Scientist: One phenylalanine stands out on our target, a family 2 glycosyltransferase from Bacillota: it pairs with a strand of the starting minibinder through its backbone and also touches a binder helix.

The target sequence is MITSIVVLTYNELDKTKQCIDSLYKHTKRDDYELIIVDNGSSDGTKAYIQSLSDVIFIDNEKNQGFAKGCNQGLNVATGADVLFLNNDTVLTPNWLEPLRKALHETDQVAW

The starting binder is MAAFRAFARDVAQALRREFDLSEDEVVYRVLEYPNGTLGLALRLPKGGTWSSVVRAIDELSRRYADEFEAAGTTPQILARLDNGPLNRRVDN

Modelled complex:
Amino acid sequence: MITSIVVLTYNELDKTKQCIDSLYKHTKRDDYELIIVDNGSSDGTKAYIQSLSDVIFIDNEKNQGFAKGCNQGLNVATGADVLFLNNDTVLTPNWLEPLRKALHETDQVAW
Amino acid sequence: MAAFRAFARDVAQALRREFDLSEDEVVYRVLEYPNGTLGLALRLPKGGTWSSVVRAIDELSRRYADEFEAAGTTPQILARLDNGPLNRRVDN
Repeated sequence: MITSIVVLTYNELDKTKQCIDSLYKHTKRDDYELIIVDNGSSDGTKAYIQSLSDVIFIDNEKNQGFAKGCNQGLNVATGADVLFLNNDTVLTPNWLEPLRKALHETDQVAW
Repeated sequence: MAAFRAFARDVAQALRREFDLSEDEVVYRVLEYPNGTLGLALRLPKGGTWSSVVRAIDELSRRYADEFEAAGTTPQILARLDNGPLNRRVDN
């Protein structure tokens, strides 16, 4: 089972690097596909994304907003699950499994 | 955290209304990770669409924007259509 992880970016290169590094470090590569939608960055973010392997890059000229960016990612997503991941997130060990398990269990509201 | 829980409840309610679903048919959980990151796991039964999920998230994120900006965080959202086909709609 594959989760499609959609990251929407607009500048903030250092945060995006930190986020992607944590994703690579704490997530088994076979569990996800990574889709990055850049909404018109001008700070080197596009070049950084282009340097990444095995990433689907959607390269927008202008900031088109959250909904359109997310829909662009959804259009190419092939996973059974979709995660919209903010570029300012620092992921932790085993972060994905609790989210996946929450979708399989009925009516468990709190951890 | 109160704003994020309210946001999650409103997203689930909007989807229940759109698809005429009962409370038990749109399941969600709010997660808080050790580093303060917030997550929302959301599951829809057959008949839900990804475009509806994105629209609900977009509209309600704007409604809660001031509270989220003050908190300095943006929630992570995982959504899954339970046992239904993945509907890949791009435009609305």

What surrounds that residue?

Colleague: That is target Phe84. The binder's third strand runs alongside it, its second helix covers target Phe66, Ala67, Cys70 and Leu74, and its other strands reach the target helix carrying Trp95, Leu99 and Leu103. All structures and binding outcomes here are computed predictions, with no measured affinities behind them.

Scientist: With that binder as the parent sequence, what does D24K do?

Colleague: It is predicted to leave binding unchanged. The charge reverses, but this binder loop position makes no lasting target contact with either side chain. Binder Arg29 slips off target Gln108, at no apparent cost.

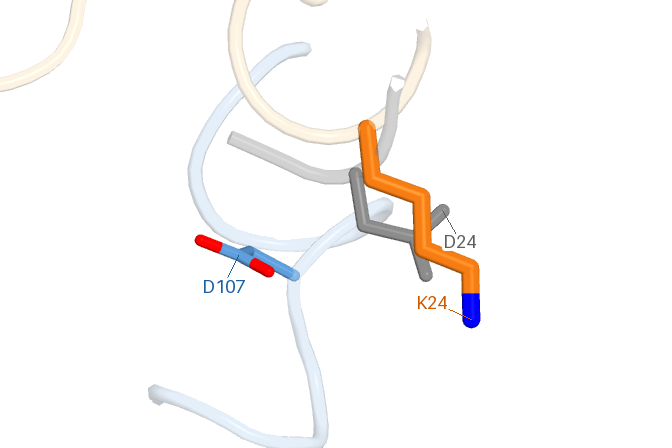
D24K near target Asp107, with the old side chain gray, the new one orange and target residues blue. The close-ups each come from a single predicted structure, whose polar contacts are dashed; only those that persist from model to model count as bonds in the text.

Scientist: How about L31M/R80L?

Colleague: This mutant is expected to bind much like the parent sequence. On the binder's first strand, Met31 keeps target Pro98 and Leu99 but loses Trp111. On the third, Leu80 gives up arginine's salt bridge to target Asp81 and hydrogen bond to His104, while adding contacts with Leu83, Leu99 and Arg100. Nonpolar packing may offset the lost polar bonds.

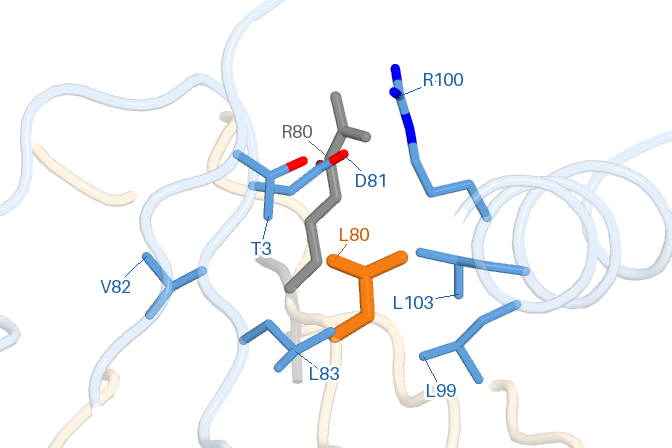
R80L with target Asp81, Leu83, Leu99, Arg100 and Leu103, the old binder overlaid on the new pose.

Scientist: And R29Q?

Colleague: Predicted binding holds steady. Binder Arg29, on the first strand, forms a salt bridge with target Glu105 and a hydrogen bond to the Gln108 backbone. Neutral glutamine loses both, but stays against Ala102 and bonds to the Val109 backbone, so the charge seems dispensable.

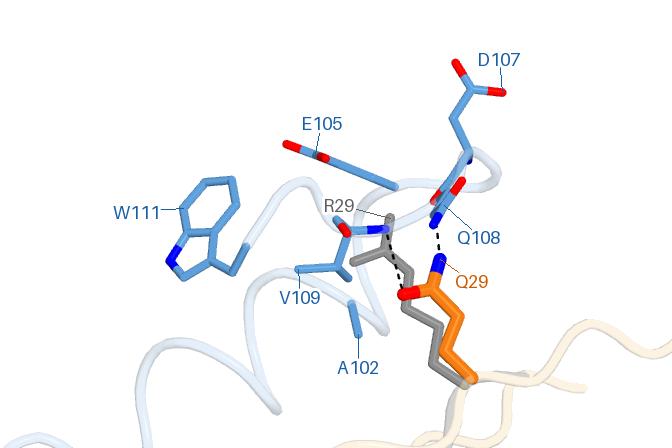
R29Q beside target Ala102, Glu105, Gln108, Val109 and Trp111.

Scientist: What happens with A79S/R80I?

Colleague: No real change in binding is predicted, although the strand pairing shifts. Binder Ile80 takes over Ala79's backbone hydrogen bond with target Val82 and touches Phe84, while binder Ser79 rests against target Leu83. The salt bridge to target Asp81 disappears, but the strands still pair.

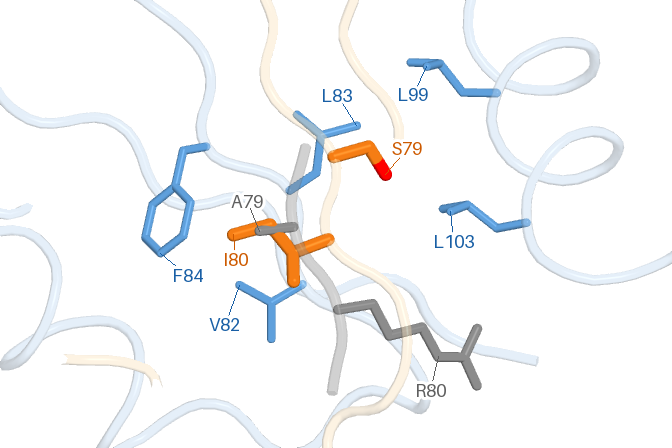
A79S/R80I with target Val82, Leu83 and Phe84, the old binder overlaid on the new pose.

Scientist: What about L86Y?

Colleague: Binding is expected to stay level. Binder Leu86 sits in a loop and only grazes target Ala77, and the larger tyrosine ring finds no regular partner.

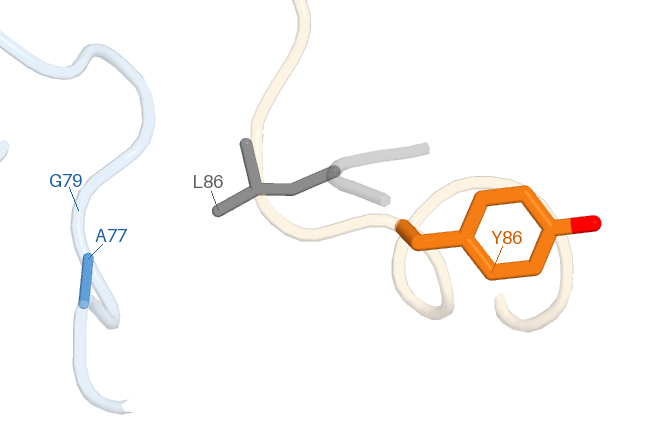
L86Y near target Ala77 and Gly79.

Scientist: How does W50M fare?

Colleague: It should be a comparable binder, by prediction. Binder Trp50, on the second helix, lies against target Leu74 and Val82, and methionine reaches both. A flexible hydrophobic chain apparently covers this patch as well as the rings do.

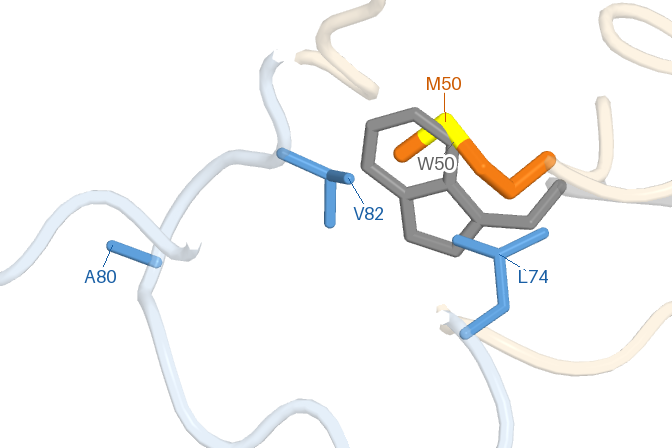
W50M with target Leu74, Ala80 and Val82.

Scientist: And L31K?

Colleague: The mutation is predicted neither to strengthen nor to weaken binding. Of binder Leu31's partners, target Pro98, Leu99 and Trp111, lysine retains only Leu99. Its hydrocarbon stem can plausibly lie there while the charged tip reaches water. Binder Ile57 also picks up target Phe84.

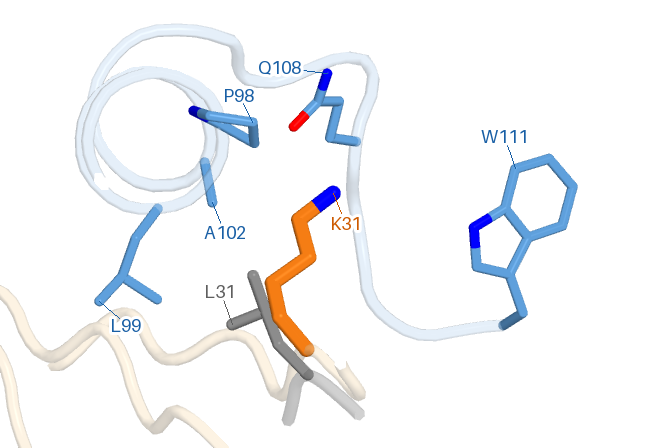
L31K among target Pro98, Leu99, Ala102 and Trp111.

Scientist: What does A79M do?

Colleague: Predicted affinity is about the same. Binder Met79 preserves the backbone bond with target Val82 and adds packing on Phe84, and binder Val90 meets target Asn71. There is room for a longer side chain, without an evident benefit.

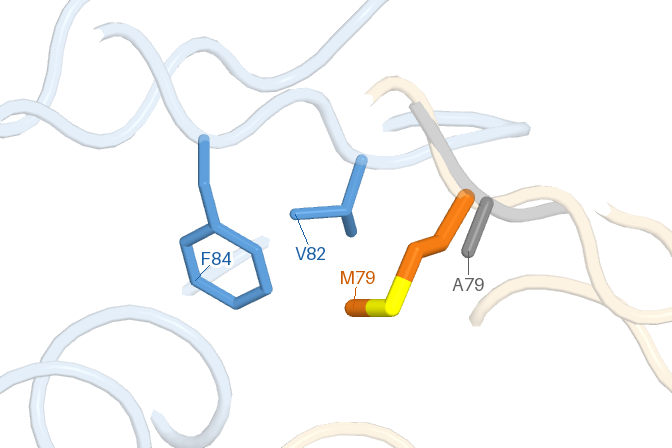
A79M beside target Val82 and Phe84.

Scientist: How about L78F?

Colleague: This mutant is expected to match the parent sequence. From the third strand, binder Leu78 nestles among target Leu83, Leu99 and Leu103. Phenylalanine suits that oily cluster too, though it misses Leu103. Elsewhere, binder Trp50 gains target Phe84, and binder Arg43 loses its hydrogen bond to the target.

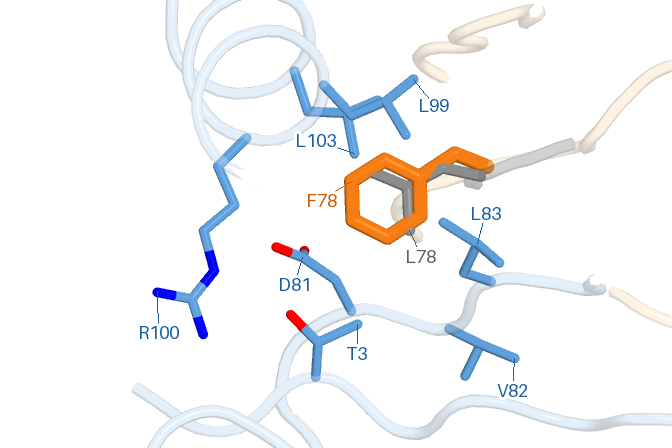
L78F among target Leu83, Leu99 and Leu103.

Scientist: And I57M?

Colleague: No appreciable shift in binding is predicted. Binder Ile57, on the second helix, touches target Phe66, and the longer methionine reaches both Phe66 and Phe84. Either is a reasonable nonpolar partner for aromatic rings.

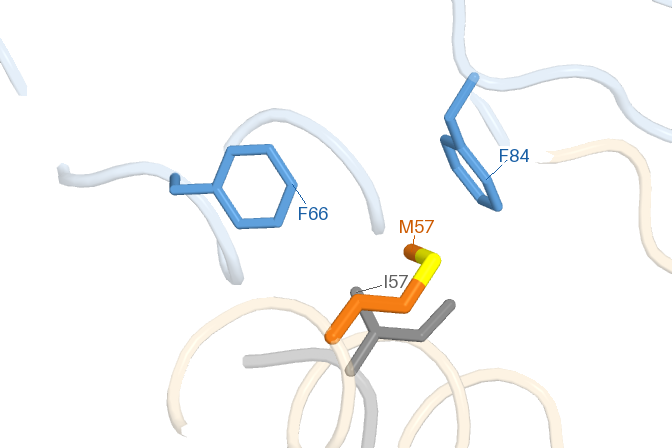
I57M with target Phe66 and Phe84.

Scientist: What comes of L78A?

Colleague: Binding is predicted to remain much as it is. Binder Ala78 keeps target Leu83 but no longer reaches Leu99 or Leu103, while binder Val27 gains target Trp111. With alanine, leucine and phenylalanine all faring alike, size appears to matter little here.

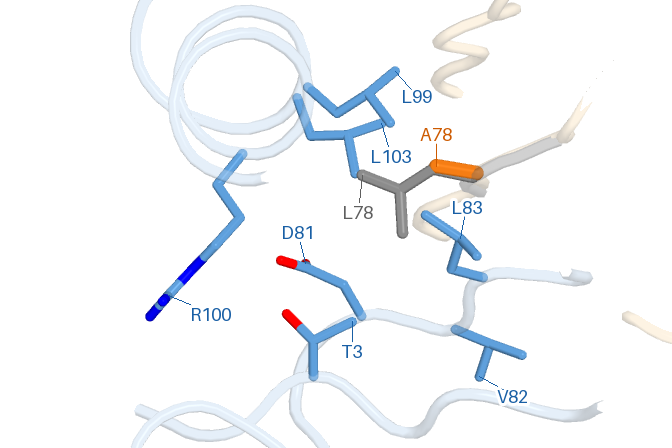
L78A among target Leu83, Leu99 and Leu103.

Scientist: What about L31D?

Colleague: It is predicted to weaken binding, so the parent sequence stays. The complex has no reliable pose, which leaves the new contacts unknown. My inference is that aspartate holds its charge too close to the nonpolar patch at target Pro98 and Leu99, whereas leucine, methionine and lysine all offer hydrocarbon to lay against it. Aspartate also tends to suit strands poorly.

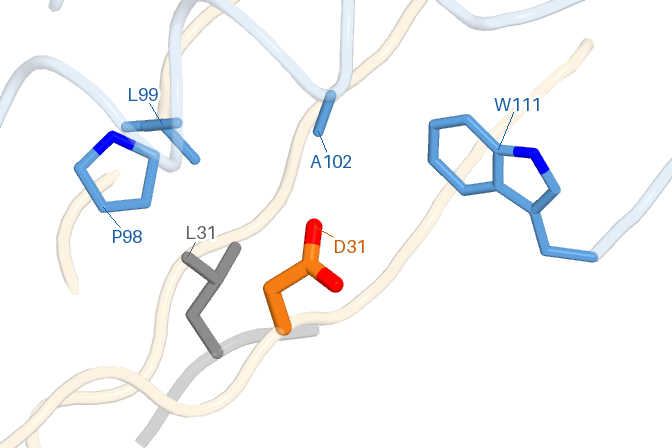
L31D with target Pro98, Leu99, Ala102 and Trp111.

Scientist: How does R43M fare?

Colleague: Expected binding is essentially unaltered. Binder Arg43, on the second strand, donates a hydrogen bond to the backbone of target Leu103. Methionine cannot, but it packs against that same leucine, perhaps an even trade.

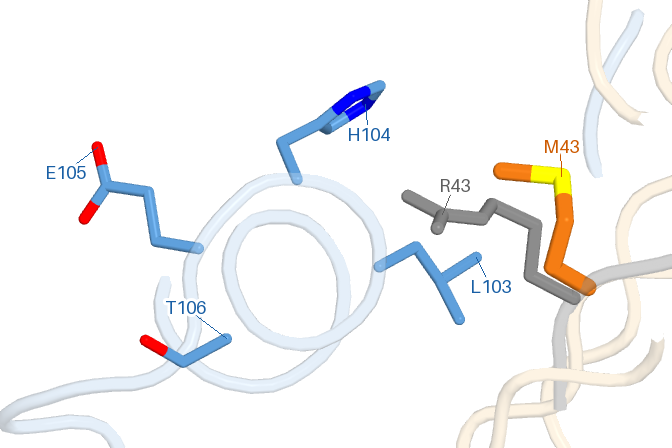
R43M beside target Leu103, His104, Glu105 and Thr106.

Scientist: And V11I?

Colleague: This mutant is expected to be a stronger binder and becomes the parent sequence. Neither residue at this position in the binder's first helix holds any contact with the target. Binder Ile57 gains target Phe84, and binder Arg29 loses target Gln108 and Trp111, but such shifts also occur in neutral mutants. The contacts don't explain the gain; better packing within the binder is one possibility.

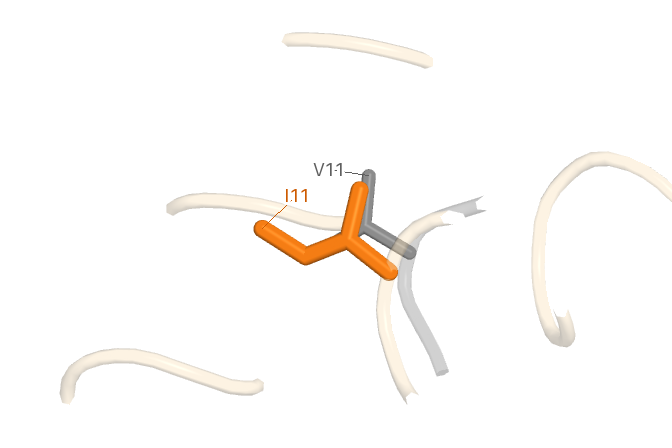
V11I, with no target residue close enough to show.

Scientist: What does P75Y do?

Colleague: It is predicted to strengthen binding by a large margin, and it joins V11I in the parent sequence. On the third strand, binder Pro75 hydrogen-bonds through its backbone to target Asn86, and Tyr75 bonds that way to both Asn86 and Thr89. Binder Thr74 now lies against target Asp88 and Thr89, and binder Gln76 gains target Leu83. Proline has no backbone NH and restricts the chain, so removing it may let the strand settle against this target loop. That could matter more than the tyrosine ring, but no other substitution here tests the idea.

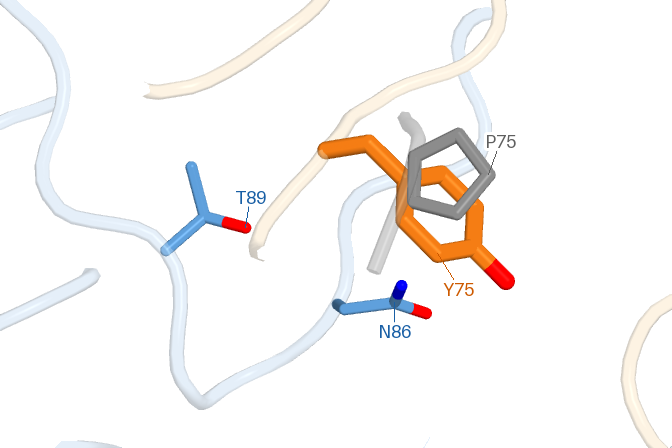
P75Y with target Asn86 and Thr89.

Scientist: How about T74L/L86K?

Colleague: Predicted binding stays level, so neither mutation is kept. In the loop before the third strand, binder Leu74 retains target Asp88 but loses Thr89. Binder Leu86, in the current parent sequence, touches target Ala77 and Val82 and shares a backbone bond with Gly79, all of which Lys86 lets go. New contacts from binder Leu31 to target Leu99 and binder Ala41 to target Ala102 may compensate.

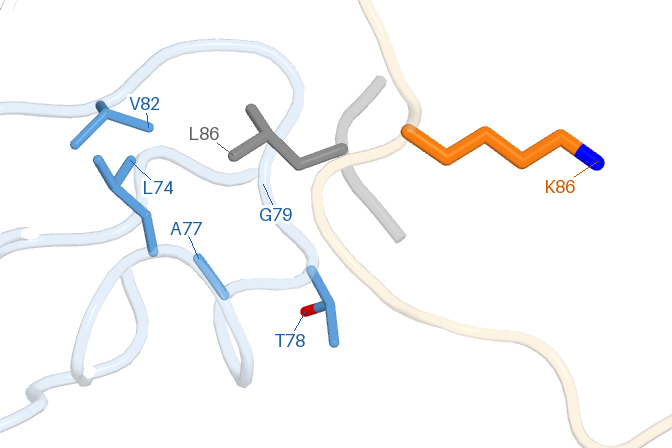
L86K near target Ala77, Gly79 and Val82.

Scientist: And P45L/P85G?

Colleague: Together they are predicted to strengthen binding, and both are carried forward. Both lie in binder loops. Position 45 stays clear of the target, and Gly85 loses proline's faint contact with target Thr78, Gly79 and Ala80. Binder Leu86 also releases its target partners. The contacts offer no explanation. Freer loops might help the binder settle, but neither mutation can be credited alone.

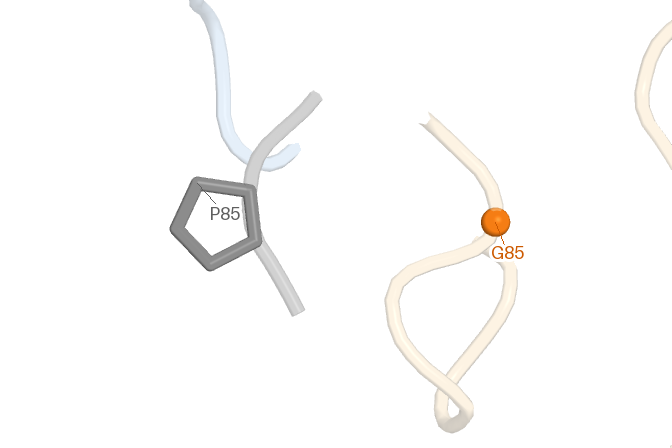
P85G, with the old binder overlaid on the new pose and no target residue close enough to show.

Scientist: Which design comes out best overall?

Colleague: The one carrying V11I/P45L/P75Y/P85G. It is expected to be a far stronger binder than the start, and its interface is modelled with confidence.

Its sequence is MAAFRAFARDIAQALRREFDLSEDEVVYRVLEYPNGTLGLALRLLKGGTWSSVVRAIDELSRRYADEFEAAGTTYQILARLDNGGLNRRVDN

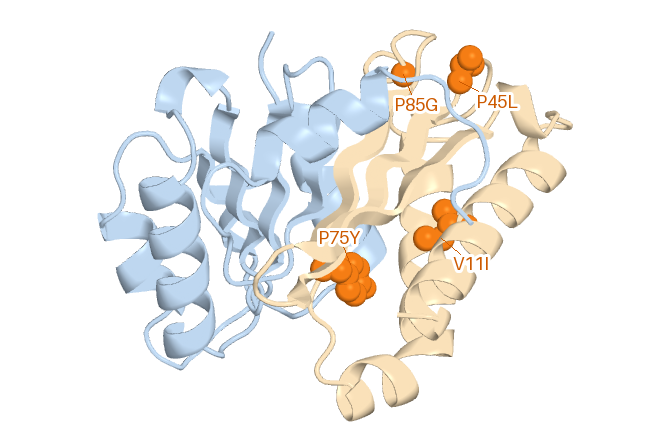
The final complex, with the target pale blue, the binder pale orange and the side chains that differ from the start as orange spheres.

Scientist: So what does this target want from a binder?

Colleague: The predictions favor a strand that pairs with the target's own. Binder Ile77 and Ala79 bond backbone to backbone with target Phe84 and Val82, and position 75, best as tyrosine of the two residues tried, extends the bonding to target Asn86 and Thr89.

They also favor nonpolar cover on both sides. Binder Trp50, Val54 and Ile57 meet the patch formed by target Phe66, Leu74, Val82 and Phe84, with methionine acceptable at 50 or 57. Binder Leu31, Ala41 and Leu78 cover target Pro98, Leu99 and Leu103, with 78 tolerating small or large hydrophobic residues. Binder Tyr33 and Asn35 hydrogen-bond to the backbone of target Trp95 and Val90, though neither is varied here.

The salt bridges from binder Arg29 and Arg80 each look replaceable, and positions off the interface deserve attention. What the predictions argue against is proline at binder position 75 and a short, charged side chain like aspartate at binder position 31.